# A nanobody against a Rhizobium DUF982 protein

The target was a DUF982 domain-containing protein from an unclassified Rhizobium.

Target sequence: MDKNYWPDPVALKLPELGIRTVENTYDAAAYLMEEWPVDHGEAYDRALRMCLLSIRGKKQPATARRAFIDAANEAHIHIKLAA

Starting nanobody, numbered sequentially along the chain: QVQLAETGGGLVQPGGARTLSCAASESISSLDAVGWYRQAPGKPRELVAEIFSDGVTLYGDSLKGRFTISRDNAANTVNLQMNNLAPEDTALYYCNAFLSEGDDEYDYWGQGTQVTVSS

Structure prediction before any mutation:
Amino acid sequence: MDKNYWPDPVALKLPELGIRTVENTYDAAAYLMEEWPVDHGEAYDRALRMCLLSIRGKKQPATARRAFIDAANEAHIHIKLAA
Amino acid sequence: QVQLAETGGGLVQPGGARTLSCAASESISSLDAVGWYRQAPGKPRELVAEIFSDGVTLYGDSLKGRFTISRDNAANTVNLQMNNLAPEDTALYYCNAFLSEGDDEYDYWGQGTQVTVSS
Repeated sequence: MDKNYWPDPVALKLPELGIRTVENTYDAAAYLMEEWPVDHGEAYDRALRMCLLSIRGKKQPATARRAFIDAANEAHIHIKLAA
Repeated sequence: QVQLAETGGGLVQPGGARTLSCAASESISSLDAVGWYRQAPGKPRELVAEIFSDGVTLYGDSLKGRFTISRDNAANTVNLQMNNLAPEDTALYYCNAFLSEGDDEYDYWGQGTQVTVSS
């Protein structure tokens, strides 16, 4: 779990899946593409772009994590961040 | 500093097809992503399709599999093939290019090309 790992995981409450903990950029991208519960907005589009660029080494995992949190907030998904 | 020029817009009958083309002033292989966005009157701009430098493609939710993005390196264009067009596809279509250099992010936008599907 090299350069895509998130030291501070993000917990989400997804409508159909319940609580999920996201610990890396690859899993975040998968949730965005496969399990997102609402229509896509601007924050979603940025999050997916940042995740894909981070997987390619063009962006830091922290950038992808922040963009993912912004997308969750846009979607009104309940999230809990590590302290 | 990257200039984008869209072509291929115009009036289309329902069920018709159209190809939009985006020409770039820089090599498209040097950009991290090139894609198409659209904006209908009174609505927010939305992603239609995006292709990354490694060939990965993304599509917006509302396309229902009718659109295909592709890259033509020889022509230095990114193309959007649109099939089975419907009135809800009427919008101004913008080419976007994205480049990331460390922490700096650059979005370049074309002027847009209008696609109008007659109702």

All structures and changes in binding described here were computed predictions, not laboratory measurements.

## The loops facing target K59 and R56

The first variant swapped E to I at position 105, in the binder's CDR3. The glutamate had formed salt bridges with target R46 and K59 and rested against the lysine. The predicted effect on binding was a loss. No reliable bound arrangement emerged, probably because isoleucine offered nothing to balance those positive charges.

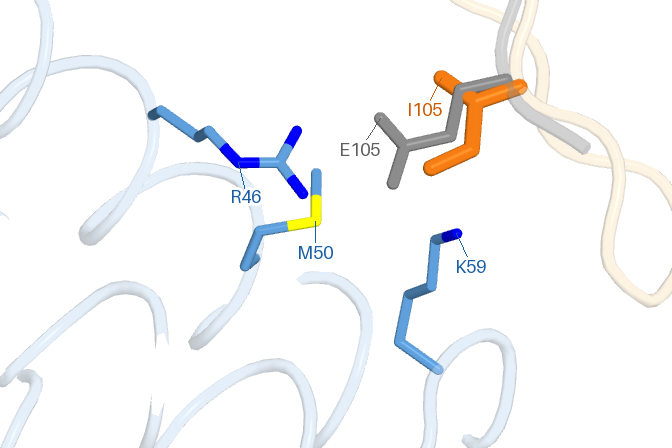
E to I at position 105, overlaid on the earlier pose near target R46, M50 and K59, with the old side chain gray, the new one orange and target residues blue. In every panel, a dashed line is a polar contact in that particular model; some don't hold up in repeat predictions, and the text doesn't count them.

Also in CDR3, S to D at position 100 replaced a serine that made a backbone hydrogen bond with target K58 and a hydrogen bond with K59. The computed consequence for complex formation was a large loss. The complex could not be modelled with confidence. An acid beside lysines looks attractive, but a carboxylate is costly to strip of water, and this one may have been poorly placed to recover that cost.

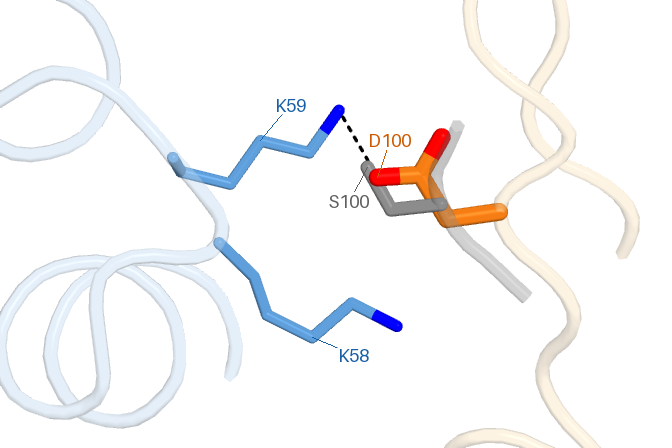
S to D at position 100, with target K58 and K59.

In CDR2, D to W at position 54 removed an aspartate that lay against target R56 in a salt bridge. Predicted binding improved, and this variant became the best design so far. The tryptophan kept contact with R56 and also reached target L52 and L53. Its broad ring could plausibly cover the leucines while lying alongside the arginine, repaying the lost charge pair.

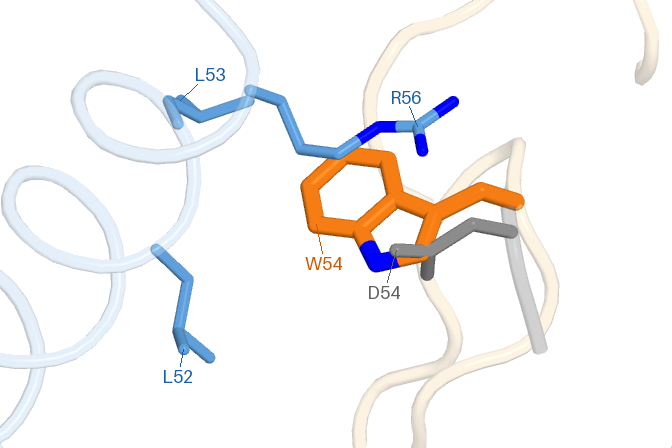
D to W at position 54, with target L52, L53 and R56.

## Around target R49 and R46

With W54 in place, the next swap was D to W at position 107, where the CDR3 aspartate had formed a salt bridge with target R49. As a result, predicted affinity decreased. The tryptophan lay against R49, but the hydrogen bond from binder N96 to that arginine disappeared, as did the contact between binder F98 and target M50. The ring apparently could not replace the charge, and its bulk may have disturbed its neighbors.

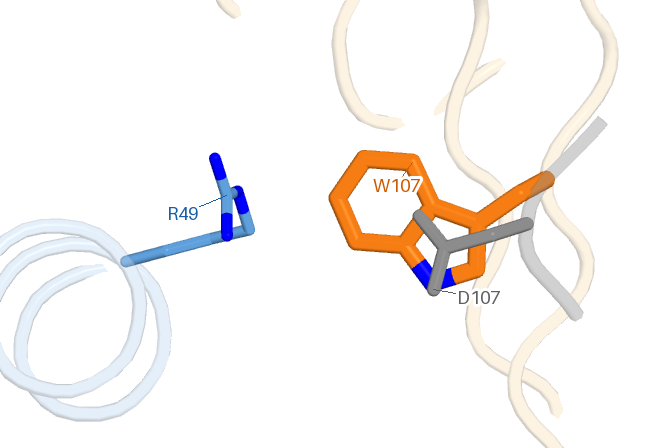
D to W at position 107, with target R49.

Binder E50, in CDR2, also formed a salt bridge with target R49, and the next variant swapped E to Y at position 50. It was predicted to bind less well than the best design so far. The tyrosine touched R49 and hydrogen-bonded to it, but a neutral partner seemed an incomplete substitute for a carboxylate.

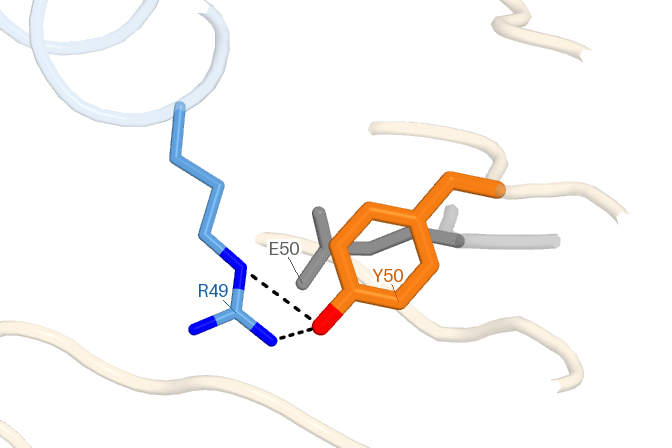
E to Y at position 50, with target R49.

E to W at position 105 returned to the glutamate that bridged target R46 and K59. The prediction for binding was a large loss, with no dependable pose. Since neither a branched nor an aromatic hydrophobic residue had served here, the negative charge was probably what mattered.

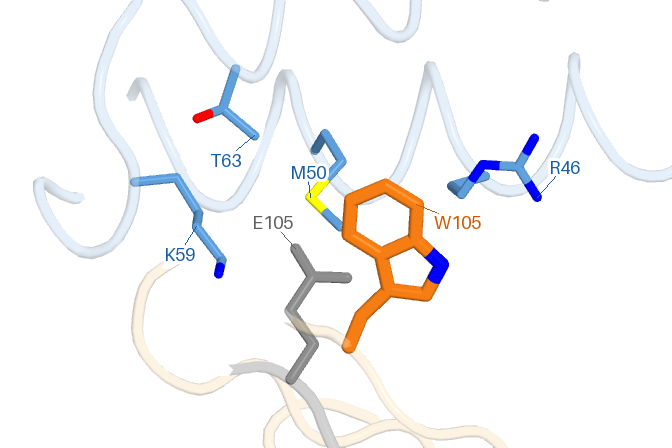
E to W at position 105, with target R46, M50, K59 and T63.

F to Y at position 52 added a hydroxyl to a CDR2 ring that nestled against target R49, L52 and L53. The modelled consequence for the complex was a severe loss. The binder's placement became uncertain, leaving no contacts to explain the result. The hydroxyl may have lacked room or a hydrogen-bonding partner.

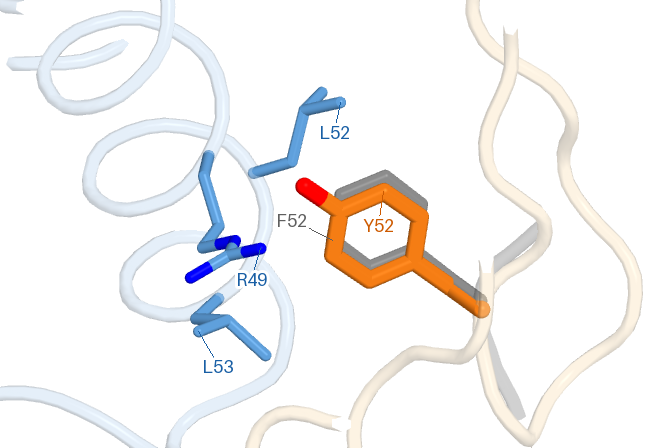
F to Y at position 52, overlaid on the earlier pose near target R49, L52 and L53.

## Along the target helix and its lysine loop

S to V at position 100 revisited the serine that hydrogen-bonded to target K59 and, through the backbone, to K58. Binding was predicted to improve, and V100 joined W54 in the best design so far. Valine preserved the backbone bond and leaned against K59 instead of hydrogen-bonding to it. Lysine carries a hydrocarbon stem beneath its charged tip, and the contrast with aspartate suggested that this position suited a small nonpolar partner for that stem.

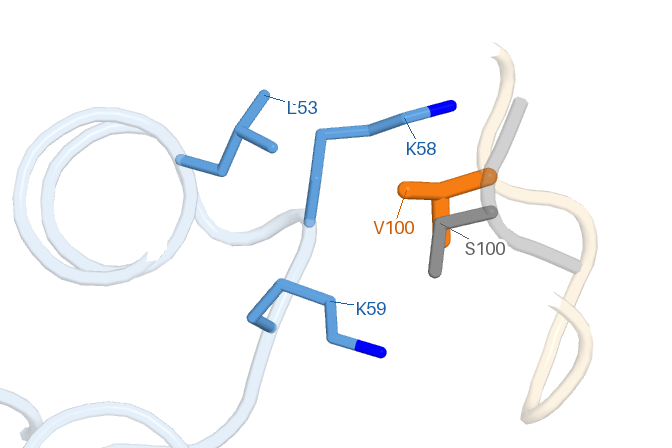
S to V at position 100, with target L53, K58 and K59.

Nearby in CDR3, F to Y at position 98 altered a ring that sat against target R49, M50 and L53. With this swap, computed affinity fell. Tyrosine touched the same residues, but binder D32 lost contact with target L53, and binder V100 lost its backbone bond to target K58. Accommodating the hydroxyl probably shifted the surrounding loops.

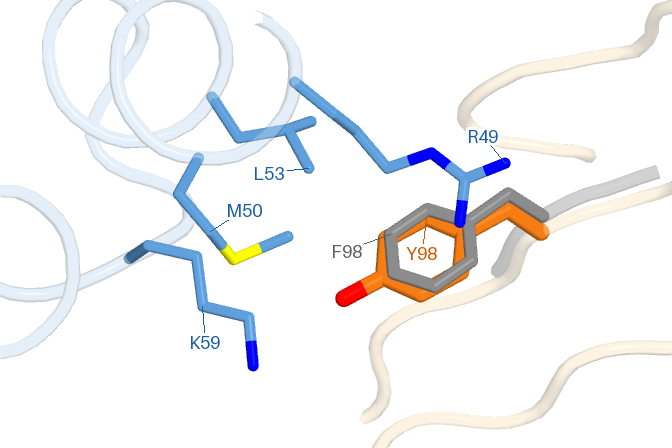
F to Y at position 98, with target R49, M50, L53 and K59.

E to M at position 50 again removed the glutamate's salt bridge to target R49. Relative to the best design so far, predicted binding was greatly impaired, and no trustworthy pose was found. Methionine offered neither a charge nor tyrosine's hydroxyl. The order of glutamate, then tyrosine, then methionine was consistent with the arginine needing a polar partner, preferably an acid.

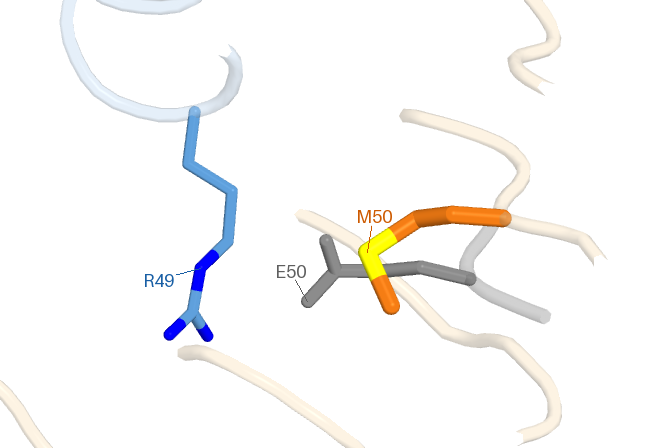
E to M at position 50, with target R49.

In CDR1, D to M at position 32 replaced an aspartate that touched target L53 and formed a salt bridge with K58. The predicted outcome for binding was a heavy loss. The complex had no well-defined arrangement. Methionine might have suited the leucine, but it could not pair with the lysine's charge.

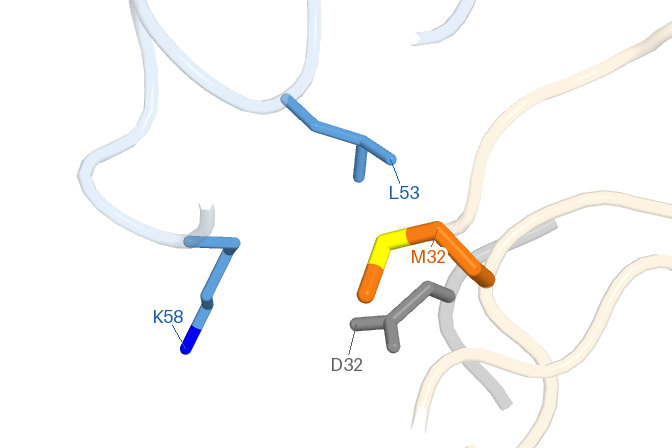
D to M at position 32, with target L53 and K58.

D to L at position 32 exchanged the same partner of target L53 and K58 for a side chain closer to aspartate in shape. The computed consequence for complex formation was again a large loss, without a credible pose. Shape alone was evidently insufficient, and both swaps pointed to the salt bridge as the likely requirement.

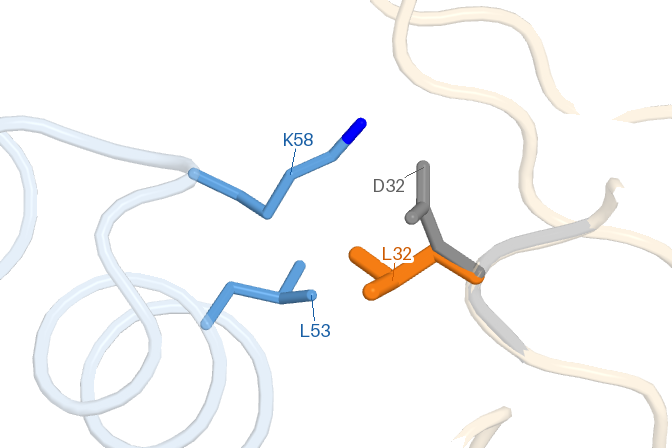
D to L at position 32, overlaid on the earlier pose near target L53 and K58.

D to L at position 107 took away that aspartate's salt bridge to target R49. Predicted binding was strongly impaired. Leucine only grazed the arginine, and binder F52 lost contact with target L53. Tryptophan had at least laid a ring against R49, which may explain its milder penalty, but neither matched the acid.

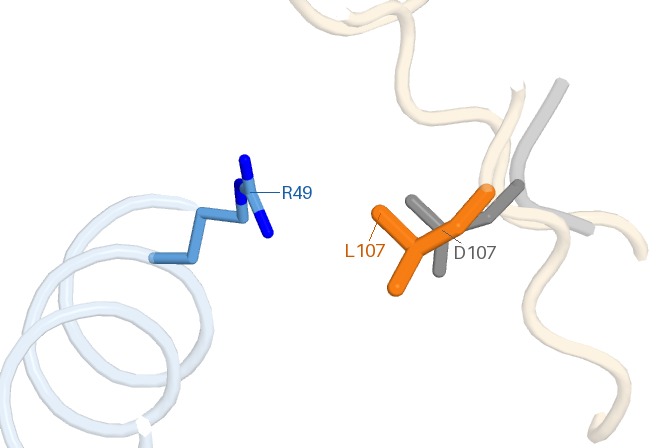
D to L at position 107, with target R49.

F to W at position 98 enlarged the ring that met target R49, M50 and L53. Expected affinity dropped sharply as a result. No bound pose could be assigned with confidence. Taken with the tyrosine variant, this suggested a space that fitted phenylalanine closely and tolerated larger rings poorly.

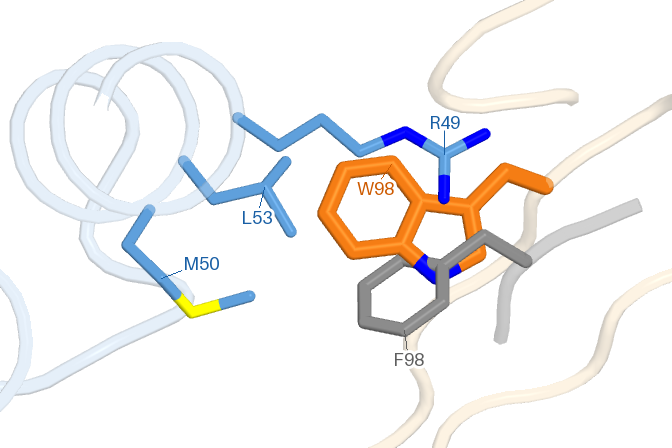
F to W at position 98, with target R49, M50 and L53.

## The patch around target L52 and L53

W to L at position 54 replaced the tryptophan spanning target L52, L53 and R56. The variant was predicted to bind far less well than the best design so far. Leucine reached only R56, and the interface rearranged. Binder D32 and S53 gained polar contacts with target R56, and D32 settled against target K58. Meanwhile binder Y37 lost its hydrogen bond to target R49, binder F52 left target L53, and binder L58 left target L52. Tryptophan's advantage therefore seemed to depend on its reach and flat face, beyond simple hydrophobicity.

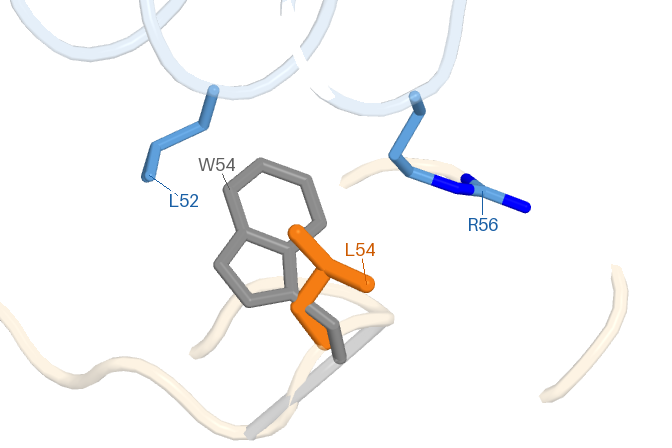
W to L at position 54, with the earlier binder overlaid on the new pose near target L52 and R56.

A to V at position 33 enlarged a CDR1 residue that had no consistent contact with the target. The prediction for binding was a gain, and V33 was carried forward with W54 and V100. The new valine met target R49 and L53. Binder V100 also came against target K58, while binder D32 gave up its contact with target L53. The extra methyl groups probably filled unused space without sacrificing a charge pair.

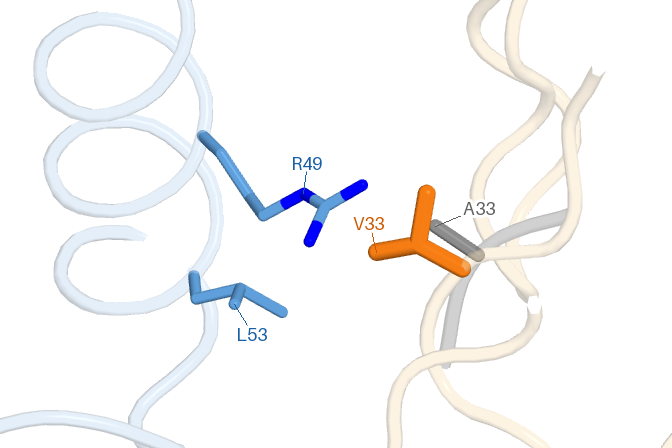
A to V at position 33, with target R49 and L53.

In CDR2, V to F at position 56 replaced a valine that only brushed target L52. The modelled consequence for complex formation was little or no difference, so V56 was retained. Phenylalanine made fuller contact with target L52, but binder V100 lost its contact with target K58. The two changes may have offset each other.

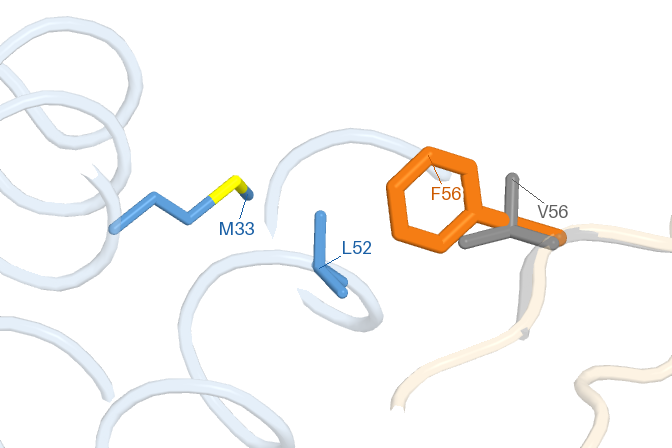
V to F at position 56, with target M33 and L52.

## The assembled interface

The best design overall combined A to V at position 33, D to W at position 54 and S to V at position 100. It was predicted to bind far better than the starting nanobody, with a confidently modelled interface.

Final sequence: QVQLAETGGGLVQPGGARTLSCAASESISSLDVVGWYRQAPGKPRELVAEIFSWGVTLYGDSLKGRFTISRDNAANTVNLQMNNLAPEDTALYYCNAFLVEGDDEYDYWGQGTQVTVSS

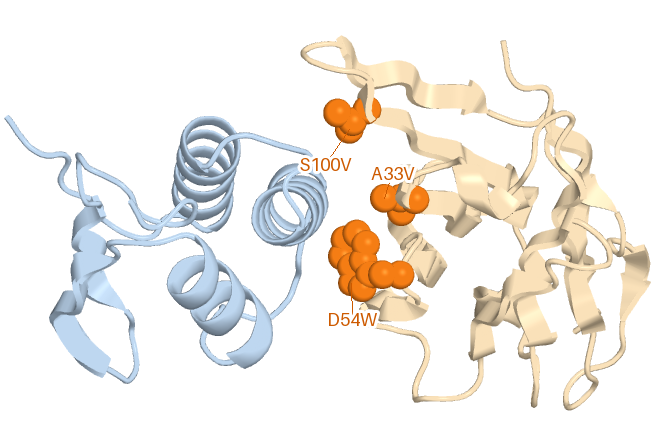
The whole final complex, with the target pale blue, the binder pale orange and side chains that differ from the start shown as orange spheres.

The predictions favored a binder that combines acidic partners for the target's positive charges with closely fitted nonpolar side chains. Target R49 was central, forming salt bridges with binder E50 and D107 and hydrogen bonds with binder Y37 and N96. Binder E105 paired with target R46 and K59, and binder D32 with target K58. Every replacement tried for these acids lowered predicted binding.

Over the helical surface around target M50, L52 and L53, the predictions favored phenylalanine at binder positions 52 and 98, valine at 33, and tryptophan at 54, which also covered target R56. Position 100 did best with valine against the target's lysines. Binder L47, L58 and D61 contacted target D45, the L48 and L52 pair, and H40 respectively, although their importance was not tested.

The changes to avoid, on these predictions, were hydrophobic or aromatic replacements for the acids at binder positions 32, 50, 105 and 107, tyrosine at 52, larger rings at 98, leucine in place of tryptophan at 54, and aspartate at 100. Extra bulk at position 56 brought no clear predicted benefit.